# Fitting a nanobody to a clostridial ClpX-type ZB domain

A phenylalanine, the second of an adjacent pair in a helix, lies between the leucine and tyrosine side chains that a nanobody brings to this site. It belongs to the target, a ClpX-type ZB domain-containing protein from Clostridia.

Target sequence: MPHCKKCGRPLEPIEIALTKKLINRASTEYMCLTCLSDFFKVSEQLLLDKAEEFRKQGCGLFTSFPQ

Starting nanobody: QVQLQESGGGLVQPGGSLRLSCAASGLTEDLPLMGWFRQAPGKEREFVAMISLLLGKTDYADSVKGRFTISRDNGKNTVYLQMDSLKPEDTAVYYCAASRSYVPRSEFEGRADSWGQGTQVTVSS

The two are predicted to dock like this:
């Protein structure tokens, strides 16, 4: 089970995808949504909105999520 | 790898403006970070500005805040540096840089994967 490299909490797949997309596609260490929000100084909702934009644009990192 | 092509340098008078461009080509998919450094003769290369290509978030050296603006072209991996209110101390070779890892500005120089050849900006006094 992957965990946030900053705070240690368990990660959801979207958080892994956001780390890979926004920071480094080759990353093997990931951050949770809260730590990404702090890192970029943007809201968590902005990051979720961006993930949906990337999914709509056809990015494969975001197409494997349920629903 | 990413290749960077710079343009727009030149000679201007104090108070003048220039716009630098840097176009990224090659393996540019998911490129998260581009920016600018500068090096005056006899000085260390210093950070100027950077932008997240995917979020649009910008950061600037204190010495250029309010005078320089980094931006990107929609749908392309091209960044611009608009330089206004130029001063003699802005005289330097300006380098475009890119990294496949988005990092804090203090780590950018060491993590940059690609550098441009540099373009001379001279602000005559």
């Amino acid at each position: 089970m992957p965990h946030c490299k900053k705070c240690g909490r368990p990660l959801e797949p979207i958080e892994i995808a956001l780390t890979k997309k926004l920071i480094n596609r080759a990353s093997t260490e990931y951050m949770c949504l809260t730590c990404l929000s702090d890192f970029f100084k943007v809201s968590e909702q902005l990051l979720l909105d961006k993930a949906e934009e990337f999914r709509k644009q056809g990015c494969g990192l975001f197409t494997s999520f349920p629903q | 790898q990413v290749q960077l092509q710079e343009s727009g340098g030149g000679l201007v008078q104090p108070g003048g403006s220039l716009r630098l461009s840097c176009a990224a080509s090659g393996l540019t998919e998911d490129l998260p970070l581009m920016g600018w450094f500068r090096q005056a003769p006899g000085k260390e290369r210093e950070f100027v500005a950077m932008i997240s290509l995917l979020l649009g978030k910008t950061d600037y050296a204190d010495s250029v805040k309010g005078r320089f603006t980094i931006s990107r072209d929609n749908g392309k991996n091209t960044v611009y540096l608009q330089m206004d209110s130029l001063k003699p101390e802005d005289t330097a070779v300006y380098y475009c840089a890119a990294s496949r890892s988005y990092v804090p500005r203090s780590e950018f120089e060491g993590r940059a994967d690609s550098w441009g050849q540099g373009t001379q900006v001279t602000v005559s006094s």

Numbering is sequential along each chain, with no antibody scheme applied. All structures and outcomes here are computed predictions, not laboratory measurements.

That phenylalanine is the target's F40. The binder reaches it with L55 in the CDR2 loop and Y102 in CDR3, while CDR1 lies beside the target's K21 and R25. Every replacement is made in the binder, and each variant is built from, and compared with, the best design so far.

## D30G/P32I/R100S

In CDR1, D30 forms salt bridges with the target's K21 and R25, and P32 grazes its L22 and I23. R100 in CDR3 brushes target I23 and N24. With D30G/P32I/R100S, predicted binding worsens sharply. No reliable pose emerges, and the loss cannot be assigned to any one replacement.

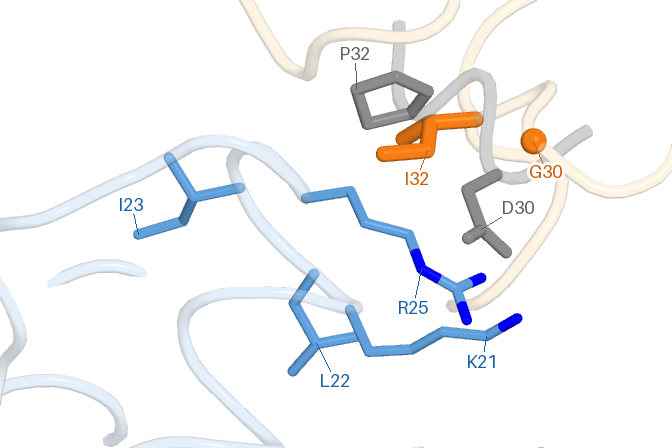
D30G/P32I near target K21, L22, I23 and R25, with old side chains gray, new ones orange and target residues blue. Each close-up shows one of several predicted models, with close polar atoms joined by dashes; the text follows the consensus of the predictions, so the two can differ.

## L54D

The binder's L54, in CDR2, rests against target K21 and L22. Changing it to aspartate brings a steep decline in predicted binding, and the placement becomes uncertain. A carboxylate might pair with the lysine, but it probably makes a poor substitute for hydrocarbon against the leucine.

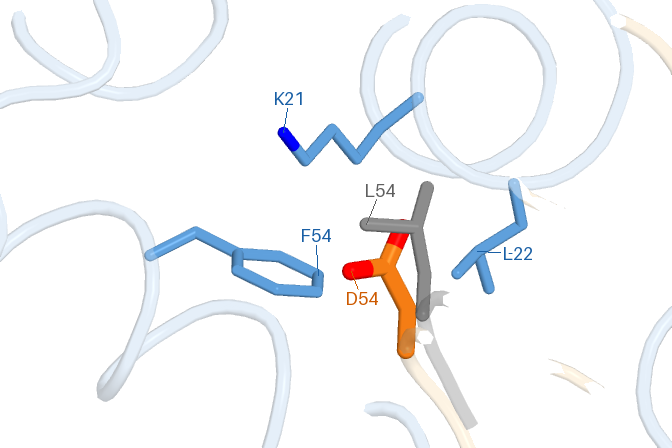
L54D with target K21, L22 and F54.

## L54W/L55D/R100Y

This variant alters the peripheral R100 and both CDR2 leucines: L54, beside target K21 and L22, and L55, nestled against target L22, F40 and K50. Its predicted grip is far looser, with no dependable pose. Added bulk at 54 and a charge among nonpolar groups at 55 are both plausible causes.

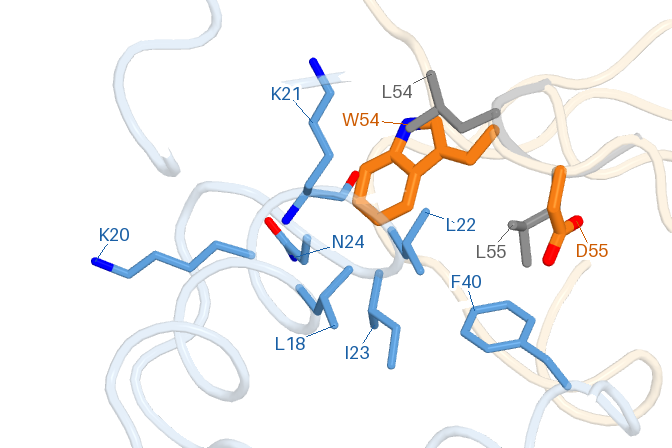
L54W/L55D laid onto the earlier pose, with target L18, K20, K21, L22, I23, N24 and F40.

## D30Q/L55R

D30Q removes the charge facing target K21 and R25, while L55R puts arginine where leucine meets target L22, F40 and K50. The change badly hurts predicted binding and leaves the pose unresolved. Arginine may be ill suited to an oily patch bordered by lysine, though its effect is not isolated.

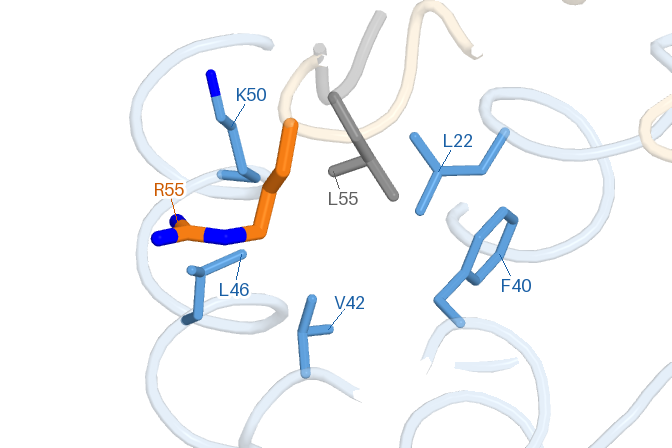
L55R laid onto the earlier pose, with target L22, F40, V42, L46 and K50.

## L55F

Phenylalanine alone now replaces L55, keeping a nonpolar group against target L22 and F40. Predicted affinity comes out far behind the best design so far, and no trustworthy pose is found. Hydrophobicity is evidently not enough: a broad, rigid ring probably fits this space less well than leucine does.

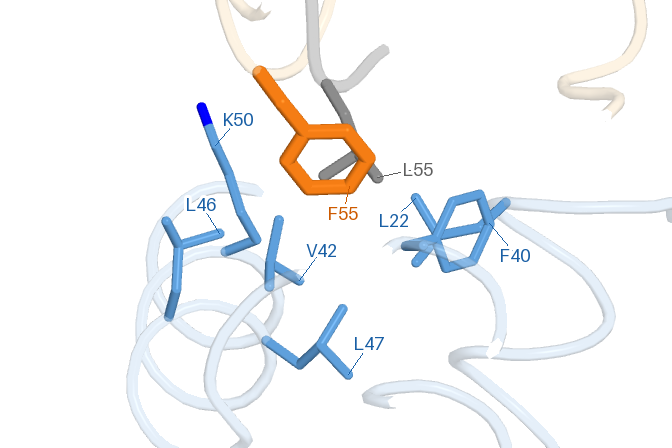
L55F with target L22, F40, V42, L46, L47 and K50.

## L55Y/R100K/S101V

Tyrosine takes L55's place by target F40. In CDR3, lysine replaces the lightly engaged R100, and valine replaces S101, which leans on target N24. Predicted binding is much worse, without a settled pose. The result echoes L55F, although the CDR3 replacements may contribute.

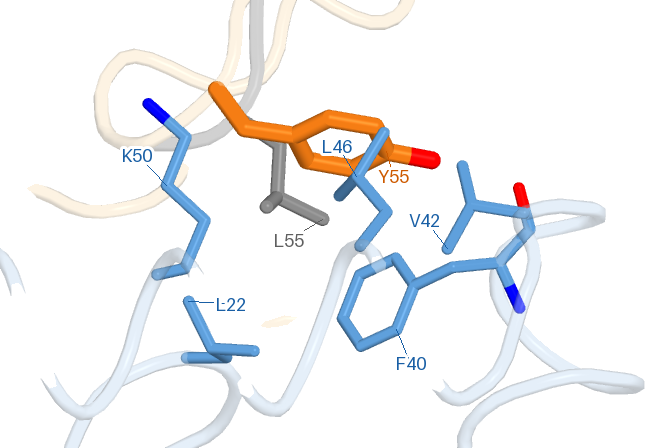
L55Y laid onto the earlier pose, with target L22, F40, V42, L46 and K50.

## E29D/D30S/K57P

E29 in CDR1 has no steady contact, D30 pairs with target K21 and R25, and K57 in CDR2 hydrogen-bonds to the backbone of target K41. Replacing all three improves predicted binding, and E29D/D30S/K57P is carried forward.

D29 just reaches target R25, S30 has no lasting partner, and P57 skims target F40 and V42. The binder's L55 gains contact with target L46, while its framework R72 comes near the like-charged target K50. The original salt bridges are therefore dispensable here, perhaps because exposed ion pairs gain little over interacting with water. Which replacement supplies the gain is unresolved.

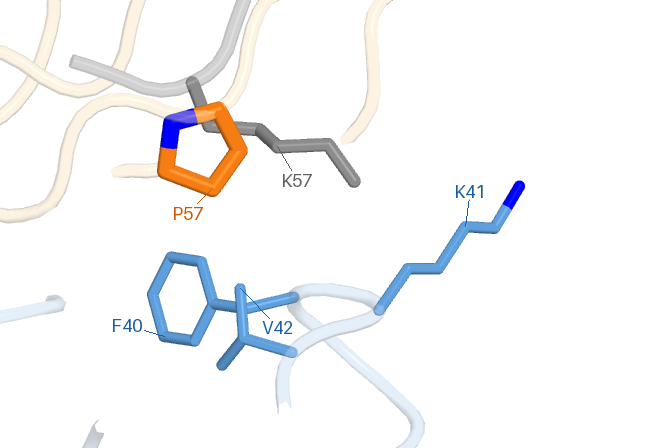
K57P with target F40, K41 and V42.

## S52K

S52 in CDR2 makes only glancing contact with target F40. The S52K variant's predicted grip is far looser, and its position on the target is uncertain. A long, charged side chain is probably hard to accommodate beside this nonpolar surface.

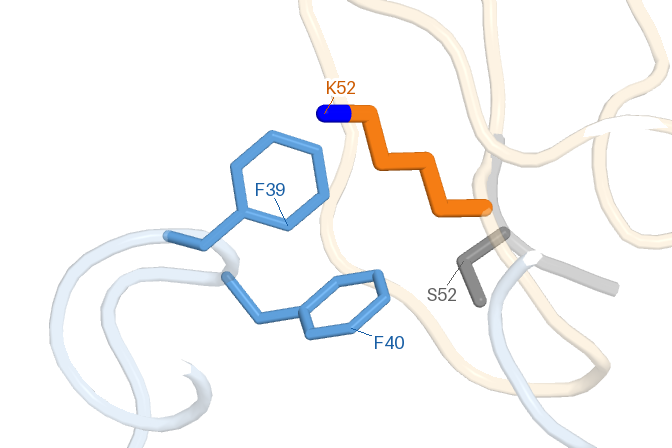
S52K laid onto the earlier pose, with target F39 and F40.

## D29T/L55F/Y102H

D29 lightly touches target R25, and L55 now sits among target L22, F40, V42, L46, L47 and K50. Y102 lies against target I23, F39 and F40, with a backbone-to-backbone hydrogen bond to I23. D29T/L55F/Y102H greatly hurts predicted binding and yields no reliable pose. Since L55F was damaging alone, little can be inferred about its companions.

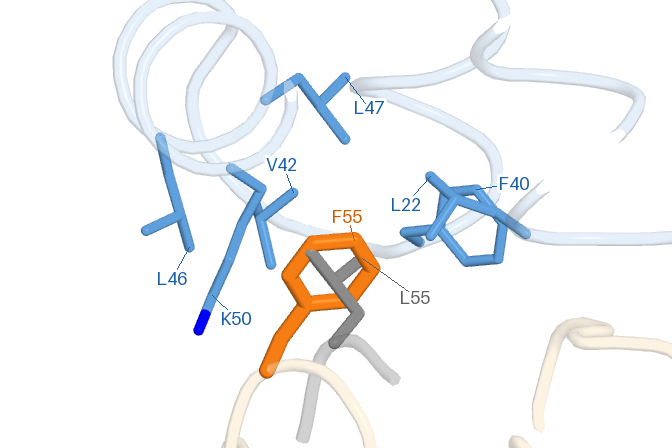
L55F with target L22, F40, V42, L46, L47 and K50.

## D29Y/P57S/R100W

These replacements affect light contacts: D29 with target R25, P57 with target F40 and V42, and R100 with target I23 and N24. Predicted affinity falls far behind. Y29 finds no steady partner, S57 only grazes F40, W100 only grazes I23, and the binder's L55 loses target L46. Weaker nonpolar packing around CDR2 may contribute, but these small shifts hardly explain so large a drop.

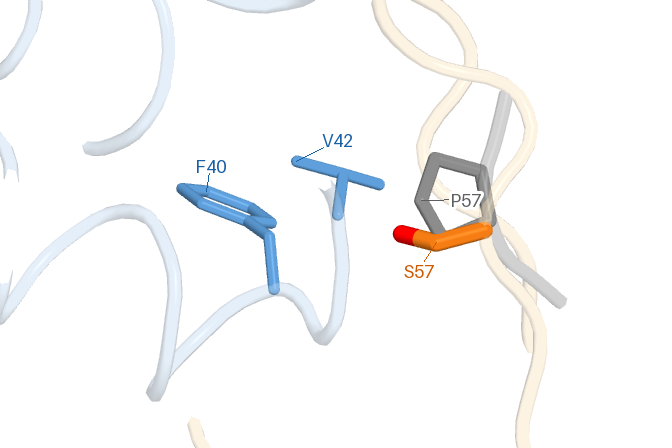
P57S with target F40 and V42.

## P32V/S52H

P32 brushes target L22 and I23, and S52 brushes target F40. With P32V/S52H, predicted binding improves, and both replacements are kept.

H52 lies against target L22 and F40 and hydrogen-bonds to the L22 backbone, while V32 skims target K21, L22 and I23. The binder's L54 gains contact with target F54 and a backbone hydrogen bond to target K50. S101 trades its packing against target N24 for a hydrogen bond, while L55 loses target L46 and Y102 loses its packing against target I23. Histidine's compact, polar ring may suit this spot better than lysine, but the credit belongs to the pair.

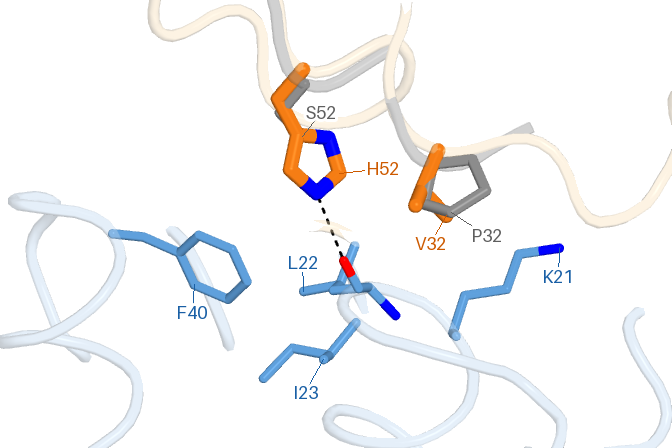
P32V/S52H with target K21, L22, I23 and F40.

## S101G/Y102R

S101 hydrogen-bonds to target N24, and Y102 covers target F39 and F40. Changing them to glycine and arginine produces a large decline in predicted binding. G101 only brushes target I23 and N24. R102 retains the backbone bond to I23 and lies against I23 and F39, but leaves F40. Lost aromatic packing and a more flexible loop are both possible reasons.

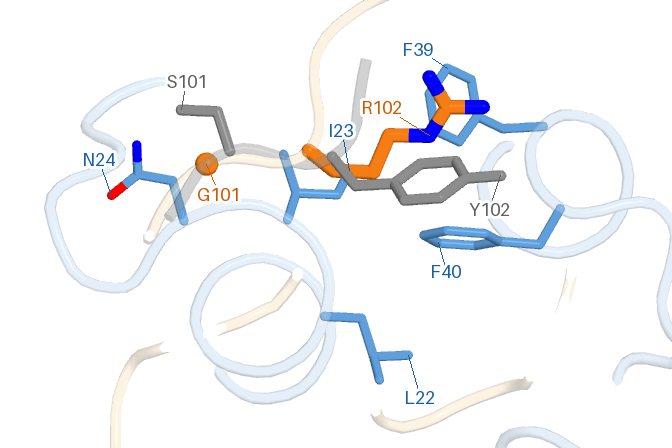
S101G/Y102R with target L22, I23, N24, F39 and F40.

## L55Y/Y102F

L55 contacts target L22, F40, L47 and K50, and Y102 contacts target F39 and F40. The L55Y/Y102F variant's predicted grip is far looser, with no credible pose. Y102F removes only a hydroxyl, so suspicion falls on another ring at 55, though the two are not separated.

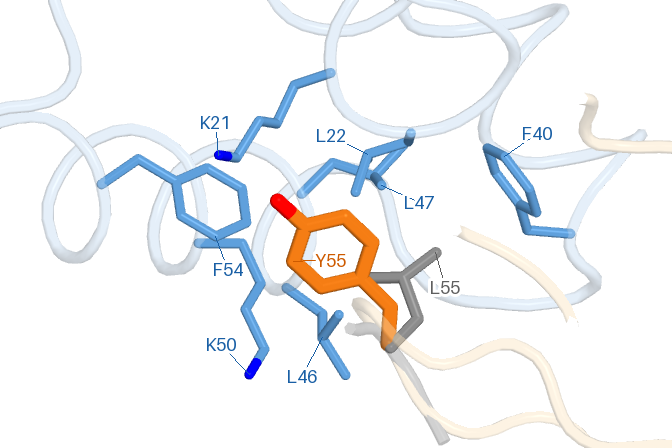
L55Y/Y102F's replacement at 55 laid onto the earlier pose, with target K21, L22, F40, L46, L47, K50 and F54.

## L54D on the current design

The binder's L54 now touches target K21, L22 and F54, with a backbone hydrogen bond to target K50. L54D severely hurts predicted binding. Aspartate retains that bond and the F54 contact but gives up K21 and L22. Although the binder's R72 no longer sits near K50, any relief from repulsion seems outweighed by the lost hydrophobic packing.

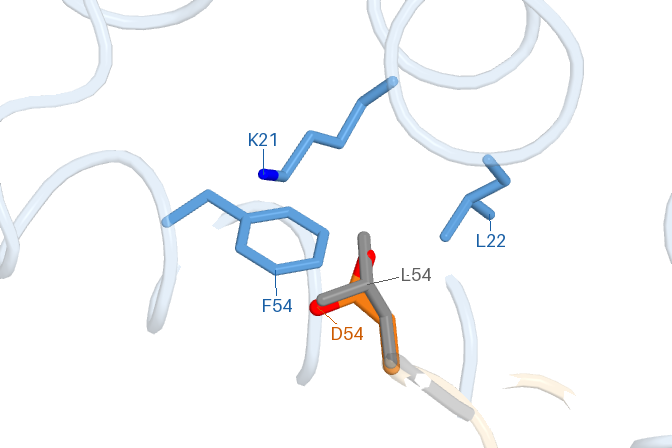
L54D with target K21, L22 and F54.

## P57V

P57 sits at the edge of target F40 and V42. The predicted affinity of the P57V variant comes out ahead, and valine is carried forward. It touches the same residues just as lightly, so the contacts do not explain the gain. Valine may keep a nonpolar surface here while easing proline's constraint on the backbone.

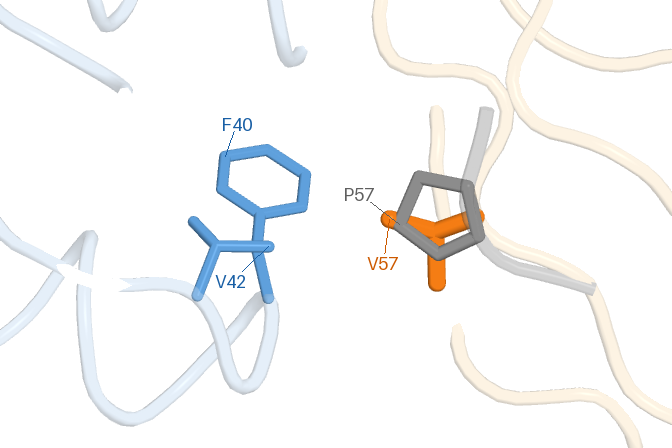
P57V with target F40 and V42.

## L54W/L55R

Tryptophan and arginine replace the leucines that together cover target K21, L22, F40, L47, K50 and F54. Predicted binding is far worse, and no stable placement emerges. Crowding at 54, a positive charge near target K50, or both could be responsible.

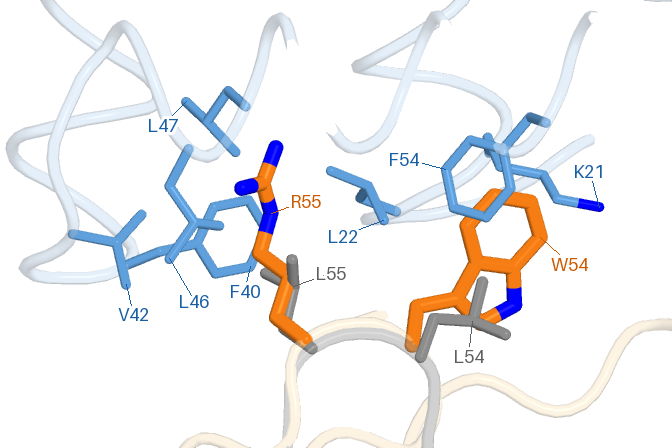
L54W/L55R laid onto the earlier pose, with target K21, L22, F40, V42, L46, L47 and F54.

## S30G/S101A

S30 has no steady target contact, whereas S101 hydrogen-bonds to target N24. Replacing both leaves predicted binding about the same, and the serines stay. G30 remains unengaged, and A101 rests against N24. The hydrogen bond appears optional, perhaps because a small side chain can pack there instead.

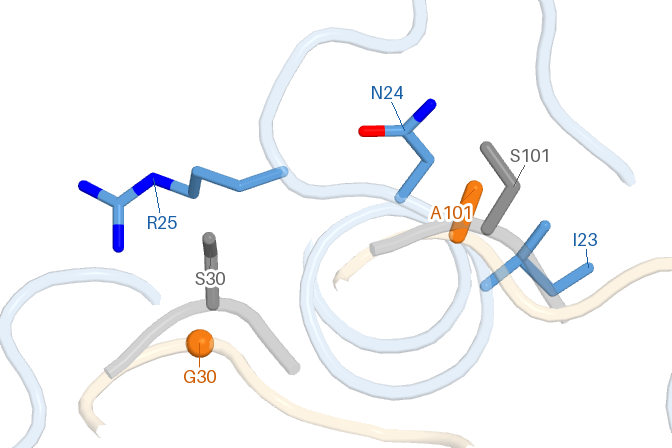
S30G/S101A with target I23, N24 and R25.

## L55I/S101V/Y102L

L55 touches target L22, F40, L47 and K50, S101 bonds to target N24, and Y102 covers target F39 and F40. With all three replaced, the predicted grip is looser. I55 loses L47, and V101 rests against N24. L102 keeps the backbone bond to target I23 and contacts I23, F39 and F40. Aliphatic side chains preserve much of the interface, but isoleucine's earlier branching or the missing aromatic ring may weaken the fit.

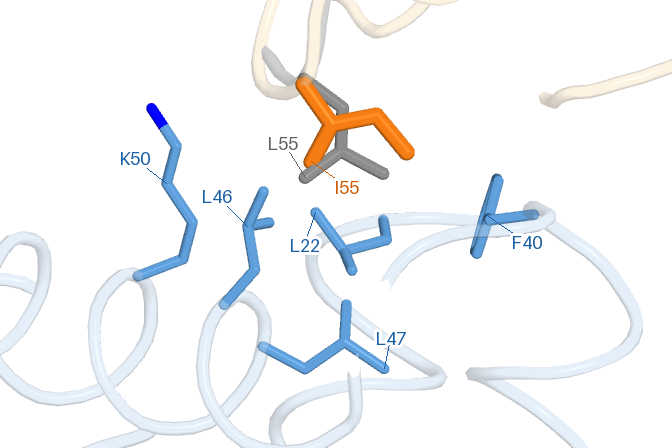
L55I with target L22, F40, L46, L47 and K50.

## H52S/L54I/R100N

H52 bonds to the target's L22 backbone and lies against L22 and F40. L54 touches target K21, L22 and F54, and R100 skims target I23 and N24. H52S/L54I/R100N is roughly neutral for predicted binding and is not adopted.

S52 has no steady contact, I54 keeps leucine's packing partners without the backbone bond to target K50, and N100 stays peripheral. The binder's P104 gains contact with target F39. Either that compensates, or histidine matters less than its contacts suggest.

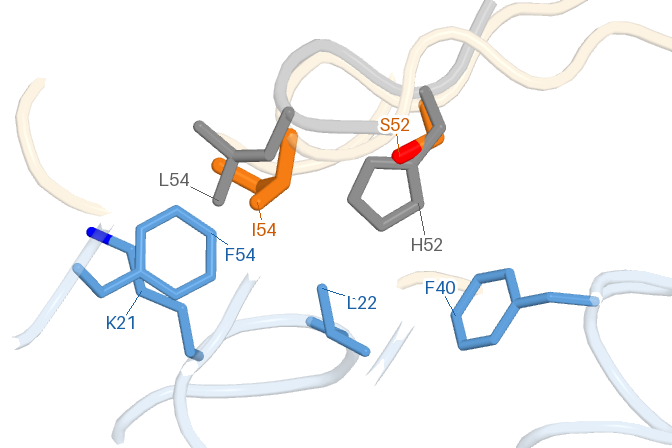
H52S/L54I with target K21, L22, F40 and F54.

## What the predictions favor

The best design overall carries E29D/D30S/P32V/S52H/K57V. It is predicted to bind far better than the starting nanobody, with a confidently modelled interface.

Final nanobody: QVQLQESGGGLVQPGGSLRLSCAASGLTDSLVLMGWFRQAPGKEREFVAMIHLLLGVTDYADSVKGRFTISRDNGKNTVYLQMDSLKPEDTAVYYCAASRSYVPRSEFEGRADSWGQGTQVTVSS

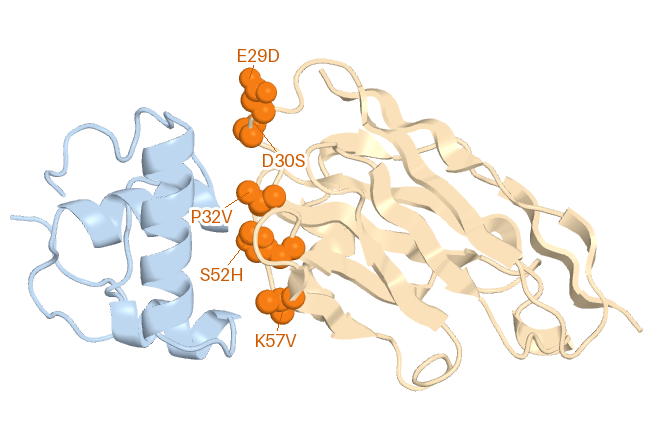
The final complex, with the target pale blue, the binder pale orange and side chains that differ from the start as orange spheres.

The predictions favor closely fitted nonpolar side chains around the target's L22 and F40. Binder position 55 does best with leucine, which also reaches target L47 and K50. Phenylalanine is damaging on its own, and every variant with tyrosine or a charge there fares badly. Position 54 favors leucine against target K21, L22 and F54. Isoleucine is tolerated in combination, whereas aspartate is to be avoided and tryptophan appears only in poor variants.

In CDR3, tyrosine at 102 covers target F39 and F40 while its backbone bonds to target I23. No variant replacing it keeps pace, although none tests it alone. A small serine or alanine suits position 101, beside target N24.

Around this core, the predictions favor valine over proline at 57, and histidine at 52 together with valine at 32. Serine at 52 can also serve, but lysine is strongly disfavored. The CDR1 salt bridges can be given up; what this target appears to want most is a snug hydrophobic fit, free of added charge or excess bulk.